# Tuning a minibinder against a nattectin-like lectin

The target was the galactose-specific nattectin-like lectin of *Doryrhamphus excisus*: MAFDLHFVFLLYVMSGLLTGSQSQSDDDDHCPDGWTQLDKRCYIFKMEKREFSDAESVCRVLGGNLVSIHSALENAVVKELIRKGSAVFENTWIGLHDTVQEGDMMWTDGSPTDYTDYGDGEPNGDDCVEVQEKDEQWNDSKCNEEHSFLCAKDVN

The starting design was a minibinder of 90 residues: MTEEEAFKATMERLGFDVEVKIEKRKEGTFVAITINGVNLEFLYRGDNSSEVLDSALKRLDESGVFTDQQIIYILAKIALLLAEIKKANQ

This is the structural model for those sequences.
Amino acid sequence: MAFDLHFVFLLYVMSGLLTGSQSQSDDDDHCPDGWTQLDKRCYIFKMEKREFSDAESVCRVLGGNLVSIHSALENAVVKELIRKGSAVFENTWIGLHDTVQEGDMMWTDGSPTDYTDYGDGEPNGDDCVEVQEKDEQWNDSKCNEEHSFLCAKDVN
Amino acid sequence: MTEEEAFKATMERLGFDVEVKIEKRKEGTFVAITINGVNLEFLYRGDNSSEVLDSALKRLDESGVFTDQQIIYILAKIALLLAEIKKANQ
């Protein structure tokens, strides 16, 4: 029995979208105004630059967290949202950090760390993670740097 | 600039040869996209993005025209187009 590499690829690409919680459907599953909706997740890019903890606090005030990323497709969507939200691709906080214990990467929303897209030589021991303007890959940075940020939440 | 024009322009900047037509209908929004000679057609109802993206993925993969990375980028662009259509219909 031959393995279809494209079938395996299809499963990988869709994993972040297909593993979403099955909730009781209703007609009012909408993101708030100003958010981009993709299936049952909402995203908003914030151009104002903030330190990591302040960016997370802003996202929490808005009802979400700094974005977590769980598939190659979601990663590509996040990069396109950053590009759309600014004239040039900005360094952008995402919700990944190891500030609790060095080397133990965690999403601020508590979701599993099941996908990464680190650049060459990363992670390097800094505690907070951004999508870097230079190569559009993940880079750890000092948490007191100020960057644009992307929030995410589930639809209500 | 229309949603068709914006999608076409951004895709062409990425090196694709693209035509797109979006037509509002009673049952949803019809979208027809041609990318490097590969045709995609779907009806977007505002709540079926996973169905649309899965169908697009299968058609793009079956064509044999695109690398896996190109498929991922095309799907991300289609996903954002669907989000704009949903927003415009609210």
């Amino acid at each position: 029995m031959a393995f279809d590499l494209h079938f395996v690829f299809l499963l990988y690409v869709m994993s972040g979208l297909l593993t979403g919680s099955q909730s009781q459907s209703d007609d009012d599953d909408h993101c708030p105004d100003g958010w981009t909706q993709l299936d049952k997740r909402c995203y908003i890019f914030k151009m104002e630059k903030r330190e990591f903890s302040d960016a997370e606090s802003v996202c929490r005030v808005l009802g979400g967290n700094l974005v977590s990323i769980h598939s190659a497709l979601e990663n590509a969507v996040v990069k396109e949202l950053i590009r759309k939200g600014s004239a040039v691709f900005e360094n952008t906080w995402i919700g990944l950090h190891d500030t609790v214990q060095e080397g133990d990467m965690m999403w601020t929303d508590g979701s599993p760390t099941d996908y990464t897209d680190y650049g060459d030589g990363e992670p390097n021991g800094d505690d907070c993670v951004e999508v870097q303007e230079k190569d559009e890959q993940w880079n750890d940075s000092k948490c007191n740097e100020e960057h644009s940020f992307l929030c995410a939440k589930d639809v209500n | 600039m229309t949603e068709e024009e914006a999608f076409k322009a951004t895709m062409e900047r990425l090196g694709f040869d693209v035509e797109v037509k979006i037509e509002k209908r009673k049952e949803g929004t019809f979208v027809a996209i041609t990318i490097n000679g590969v045709n995609l057609e779907f009806l977007y109802r505002g709540d079926n993005s996973s169905e649309v993206l899965d169908s697009a993925l299968k058609r793009l993969d079956e064509s044999g025209v695109f690398t896996d990375q190109q498929i991922i980028y095309i799907l991300a662009k289609i996903a954002l187009l669907l989000a704009e259509i949903k927003k415009a219909n609210q």

The site centred on a target helix bearing nonpolar Ala72, Leu73, Ala76, Val77 and Leu81 and charged Glu80 and Lys84, beside a strand carrying Thr36, Gln37 and Leu38. All structures, and all judgements of whether binding rose or fell, were computed rather than measured.

From the binder's third helix, Ile72 rested on target Ala72, Ala76 on target Ala76 and Val77, Leu80 on target Glu80 and Leu81, and Lys86 on target Gln37. Binder Lys77 and Glu84 formed salt bridges with target Glu80 and Lys84, respectively. Each mutant was made from the best binder so far, called the reference, and compared with it.

## 1. Positions 76 and 79

With glutamate in place of Ala76 and leucine in place of Ala79, predicted binding was greatly reduced. Binder Ala76 had nestled against target Ala76 and Val77, while Ala79 had grazed target Leu38 and Val77. The mutant could not be placed reliably. Burying a charge against nonpolar residues was a plausible cause, though leucine may have contributed.

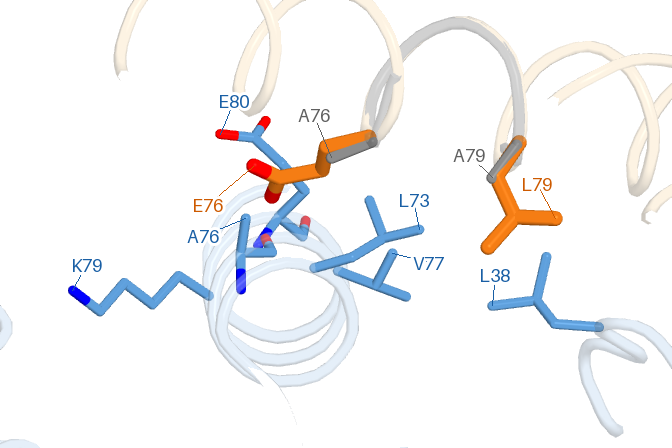
Glutamate 76 and leucine 79 on the earlier pose near target Leu38, Ala76 and Val77, with old side chains gray, new ones orange and target residues blue. Here and below, any dashes link polar atoms that lie close in one sampled model; the discussion ignores those that don't recur across predictions.

## 2. Positions 76 and 83

Introducing glycine in place of Ala76 and valine in place of Ala83 sharply decreased computed affinity, leaving no dependable pose. Glycine removed a packed methyl group and may have loosened the third helix. Valine added bulk where alanine had lightly met target Thr36 and Gln37.

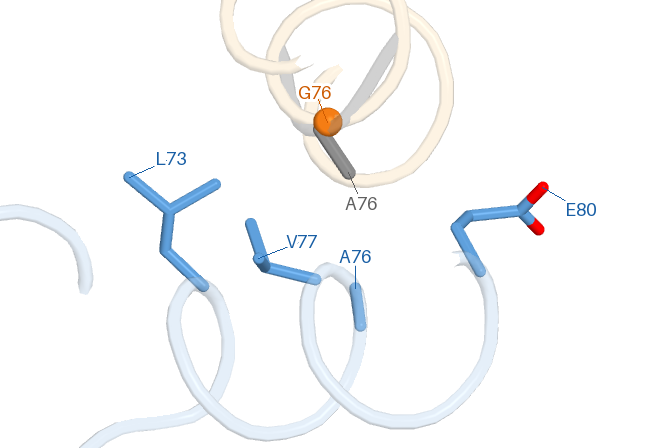
Glycine in place of Ala76, overlaid on the earlier pose near target Ala76 and Val77.

## 3. Positions 50 and 61

The mutant with lysine in place of Ser50 and glutamate in place of Asp61 was predicted to bind better. In the second helix, Ser50's hydrogen bond to target Asp39 gave way to a glancing contact from lysine. Position 61, previously without a stable partner, now brushed target His6. Attraction between lysine and aspartate may have helped, although no salt bridge appeared. This mutant became the reference.

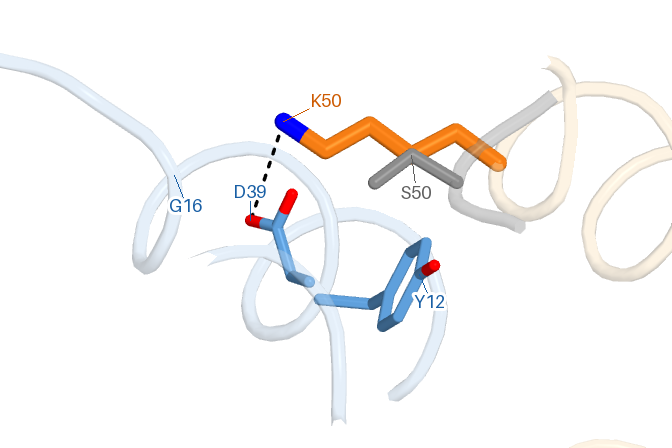
Lysine in place of Ser50, with target Tyr12, Gly16 and Asp39.

## 4. Positions 61 and 79

The mutant with arginine in place of Glu61 and serine in place of Ala79 was expected to bind far less tightly than the reference. Its placement was uncertain. Arginine reversed the charge near target His6, and serine put a hydroxyl where alanine had faced nonpolar target Leu38 and Val77. Either could have been costly.

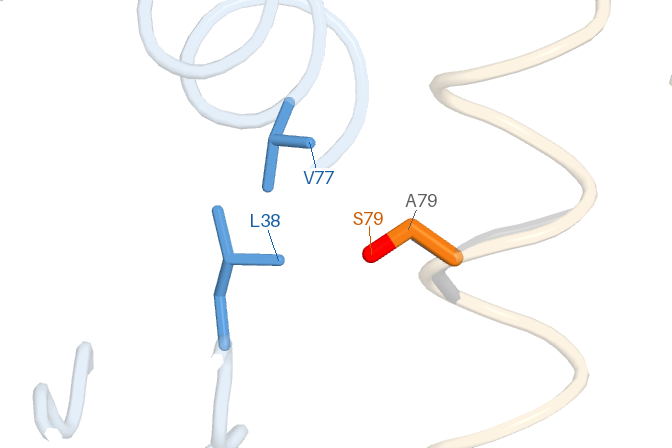
Serine in place of Ala79, overlaid on the earlier pose near target Leu38 and Val77.

## 5. Positions 53 and 61

With phenylalanine in place of Leu53 and aspartate in place of Glu61, modelled binding fell steeply. These second-helix positions lost their faint contacts with target Leu73 and His6, respectively. Such small losses hardly explained so large a drop.

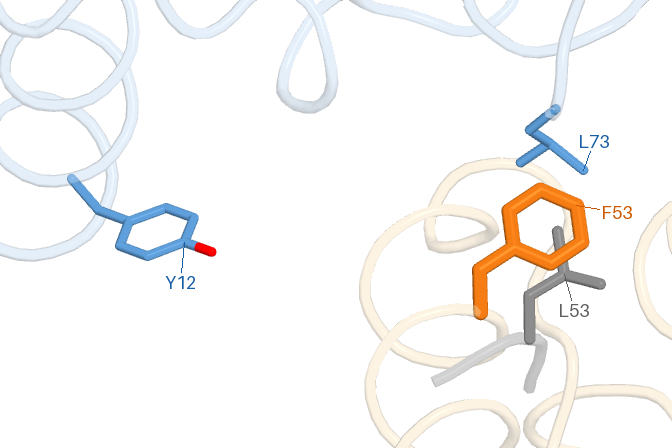
Phenylalanine in place of Leu53, with target Tyr12 and Leu73.

## 6. Positions 50 and 83

After glutamine went in place of Lys50 and leucine in place of Ala83, predicted binding was much reduced. No trustworthy pose emerged. The binder lost a positive charge near target Asp39, and leucine may have crowded target Thr36 and Gln37.

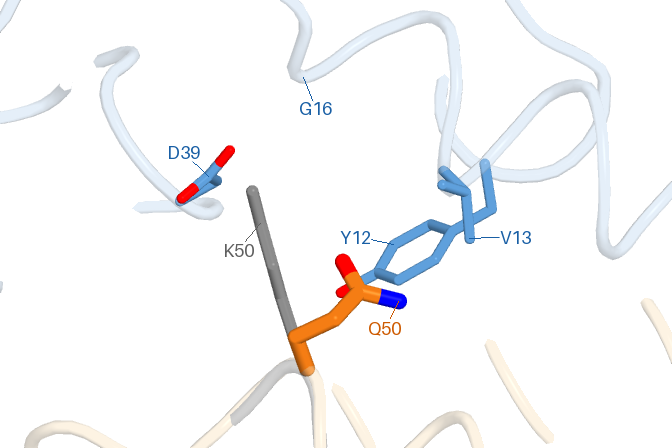
Glutamine in place of Lys50, overlaid on the earlier pose near target Tyr12 and Asp39.

## 7. Positions 79 and 83

With tyrosine in place of Ala79 and threonine in place of Ala83, binding was computed to be far weaker. Both alanines had lain close to the target's strand, and the mutant found no reliable arrangement. Perhaps there was too little room for an aromatic ring, a branched side chain, or both.

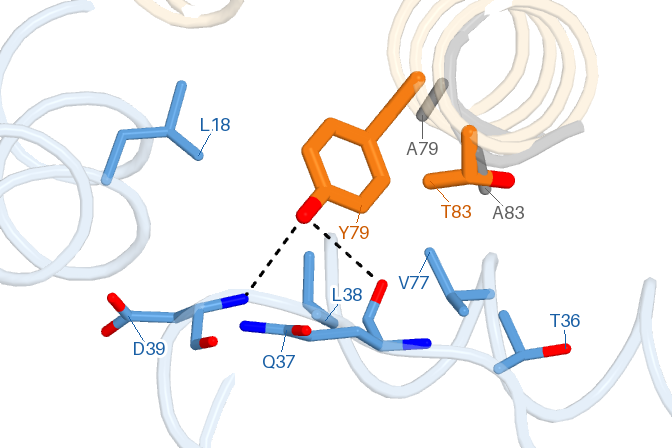
Tyrosine 79 and threonine 83, with target Thr36, Gln37, Leu38 and Val77.

## 8. Positions 50 and 83

Introducing glutamate in place of Lys50 and isoleucine in place of Ala83 greatly decreased predicted affinity. The pose was again unresolved. Glutamate could have repelled target Asp39, while isoleucine repeated the suspected crowding at target Thr36 and Gln37.

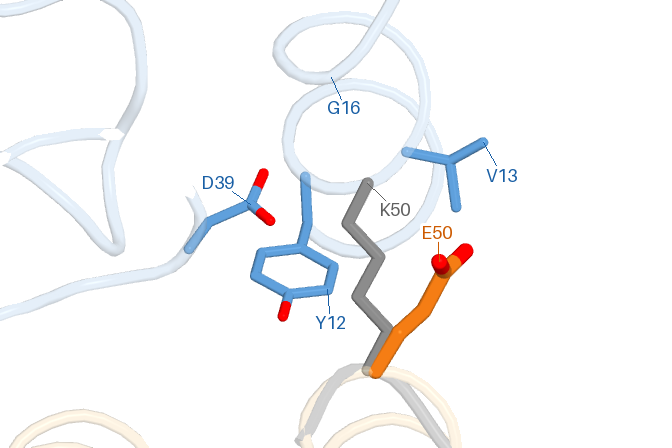
Glutamate in place of Lys50, overlaid on the earlier pose near target Tyr12 and Asp39.

## 9. Positions 13 and 54

The mutant with tryptophan in place of Arg13 and isoleucine in place of Asp54 was predicted to bind worse. Position 13, in the first helix, made no lasting target contact either way. In the second helix, Ile54 skimmed target Leu11 and Met14, whereas aspartate had lacked a steady partner. These contacts left the decline unexplained.

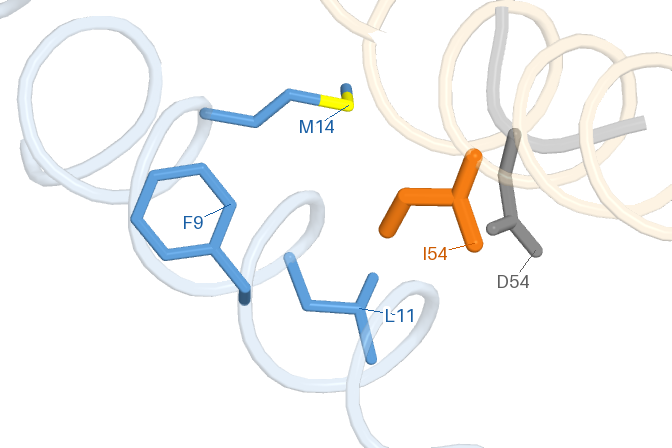
Isoleucine in place of Asp54, with target Phe9, Leu11 and Met14.

## 10. Positions 58 and 79

The mutant with glutamate in place of Lys58 and valine in place of Ala79 was expected to bind far more tightly than the reference. Valine packed against target Val77, which alanine had only grazed. Binder Ala83 also settled onto target Thr36, and binder Glu84 gained packing against target Lys84. Position 58 had no stable target contact before or after.

Valine plausibly filled a small nonpolar gap for which serine was too polar and leucine and tyrosine too large. Each had come with a second replacement, however, so none was isolated. Both Glu58 and Val79 were carried forward.

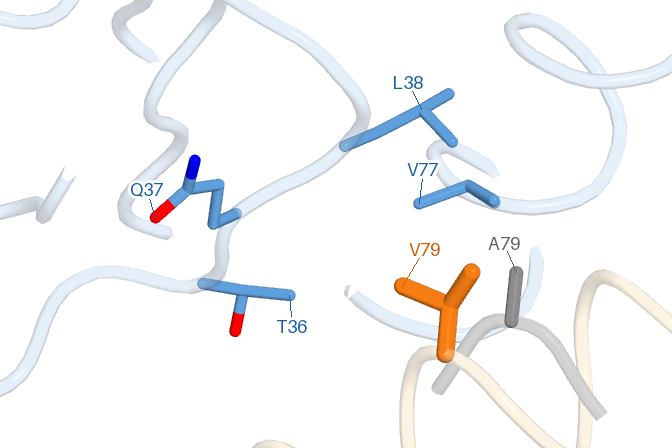
Valine in place of Ala79, with target Thr36, Gln37, Leu38 and Val77.

## 11. Positions 47 and 72

With phenylalanine in place of Asp47 and arginine in place of Ile72, modelled binding fell. Loop position 47 shifted its light contacts from target Asp26 and Asp29 to Asp28 and Asp29. Arginine still lay against target Ala72, and binder Tyr73 gained packing on target Glu80. The contacts gave no clear cause, though a charged group may have suited that nonpolar patch less well.

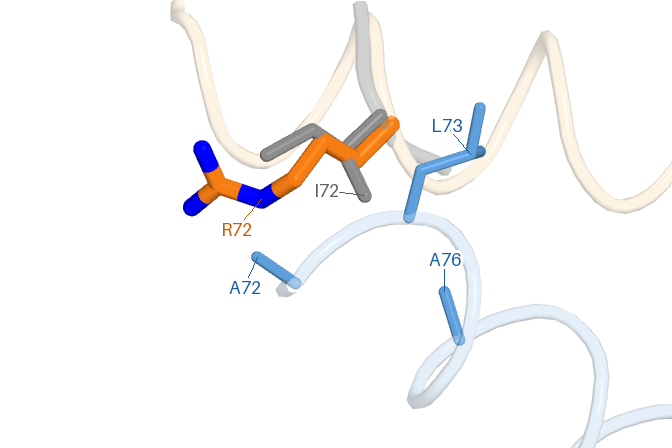
Arginine in place of Ile72, with target Ala72, Leu73 and Ala76.

## 12. Positions 77 and 84

After leucine went in place of both Lys77 and Glu84, computed binding was severely reduced. The salt bridges to target Glu80 and Lys84 vanished, as did a possible repulsion between binder Lys77 and target Arg83. The binder adopted a different pose, with Leu77 brushing target Met14 and Leu84 against target Phe7. This suggested that the charge pairs had helped position the helix.

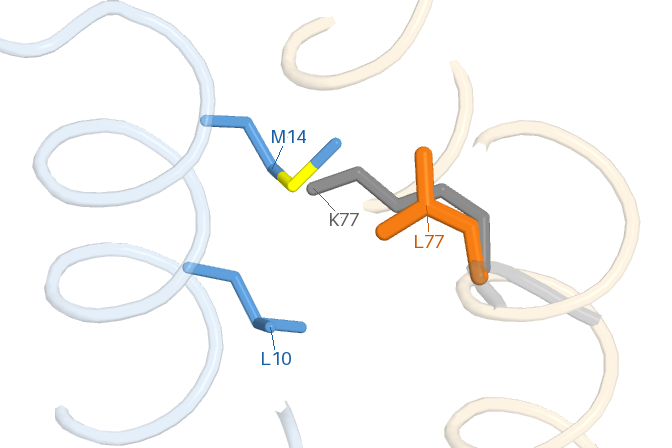
Leucine in place of Lys77 near target Leu10 and Met14, with the old binder overlaid on the new pose.

## 13. Positions 75 and 83

With isoleucine in place of Leu75 and leucine in place of Ala83, predicted binding was greatly reduced, and no convincing pose remained. Leu75 had only just reached target Leu73, whereas Ala83 had packed against target Thr36. Every mutant enlarging position 83 had fared badly, which implicated crowding without proving it.

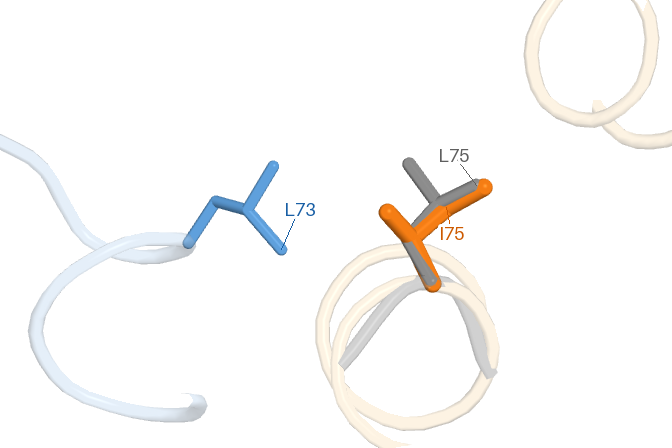
Isoleucine in place of Leu75, overlaid on the earlier pose near target Leu73.

## 14. Positions 77 and 80

Introducing tyrosine in place of Lys77 and valine in place of Leu80 sharply decreased modelled affinity. The binder could not be positioned with confidence. Tyrosine lacked the charge for a salt bridge to target Glu80, and the shorter valine probably could not match leucine's packing on target Glu80 and Leu81.

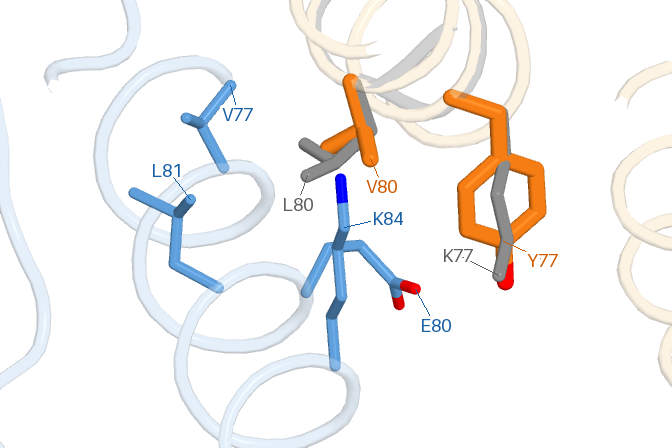
Tyrosine 77 and valine 80, overlaid on the earlier pose near target Val77, Glu80, Leu81 and Lys84.

## 15. Positions 57 and 69

The mutant with glutamine in place of Leu57 and glutamate in place of Gln69 was predicted to bind better. Neither position, in the second and third helices respectively, held a steady target contact before or after, so the contacts did not explain the gain. Both replacements were kept.

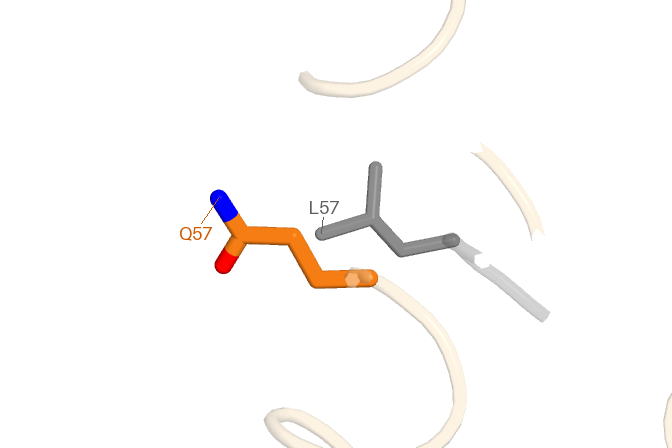
Glutamine in place of Leu57, with no target residue near enough to draw.

## The final design

Mutant 15 was the best overall: MTEEEAFKATMERLGFDVEVKIEKRKEGTFVAITINGVNLEFLYRGDNSKEVLDSAQERLEESGVFTDEQIIYILAKIVLLLAEIKKANQ

It carried Lys50, Gln57, Glu58, Glu61, Glu69 and Val79, and was predicted to bind far better than the start, with a confidently modelled interface. Binder Tyr44 and Ser49 hydrogen-bonded to target Asp29, binder Lys86 to that residue's backbone, and binder Gln90 to target Asp33.

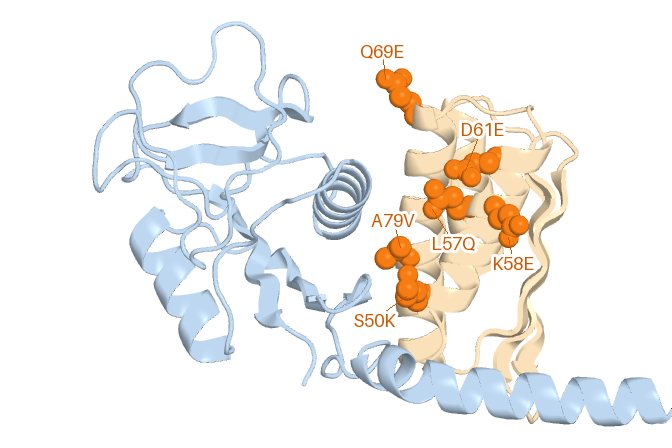
The final complex, with the target pale blue, the binder pale orange and side chains that differ from the start as orange spheres.

## What this target wants

The predictions favored a binder helix with a closely fitted nonpolar face: isoleucine at 72, small alanines at 76 and 83, compact valine at 79 and leucine at 80. Beside that face, they favored a positive residue at 77 for target Glu80 and a negative one at 84 for target Lys84. The best design also offered hydrogen-bonding groups to the target's acidic loop and kept lysine at 50.

Because replacements came in pairs, the cautions for single positions remained inferences. The predictions argued against glutamate or glycine at binder position 76, polar or bulky side chains at 79, anything larger than alanine at 83, and trading the salt bridges for hydrophobic residues.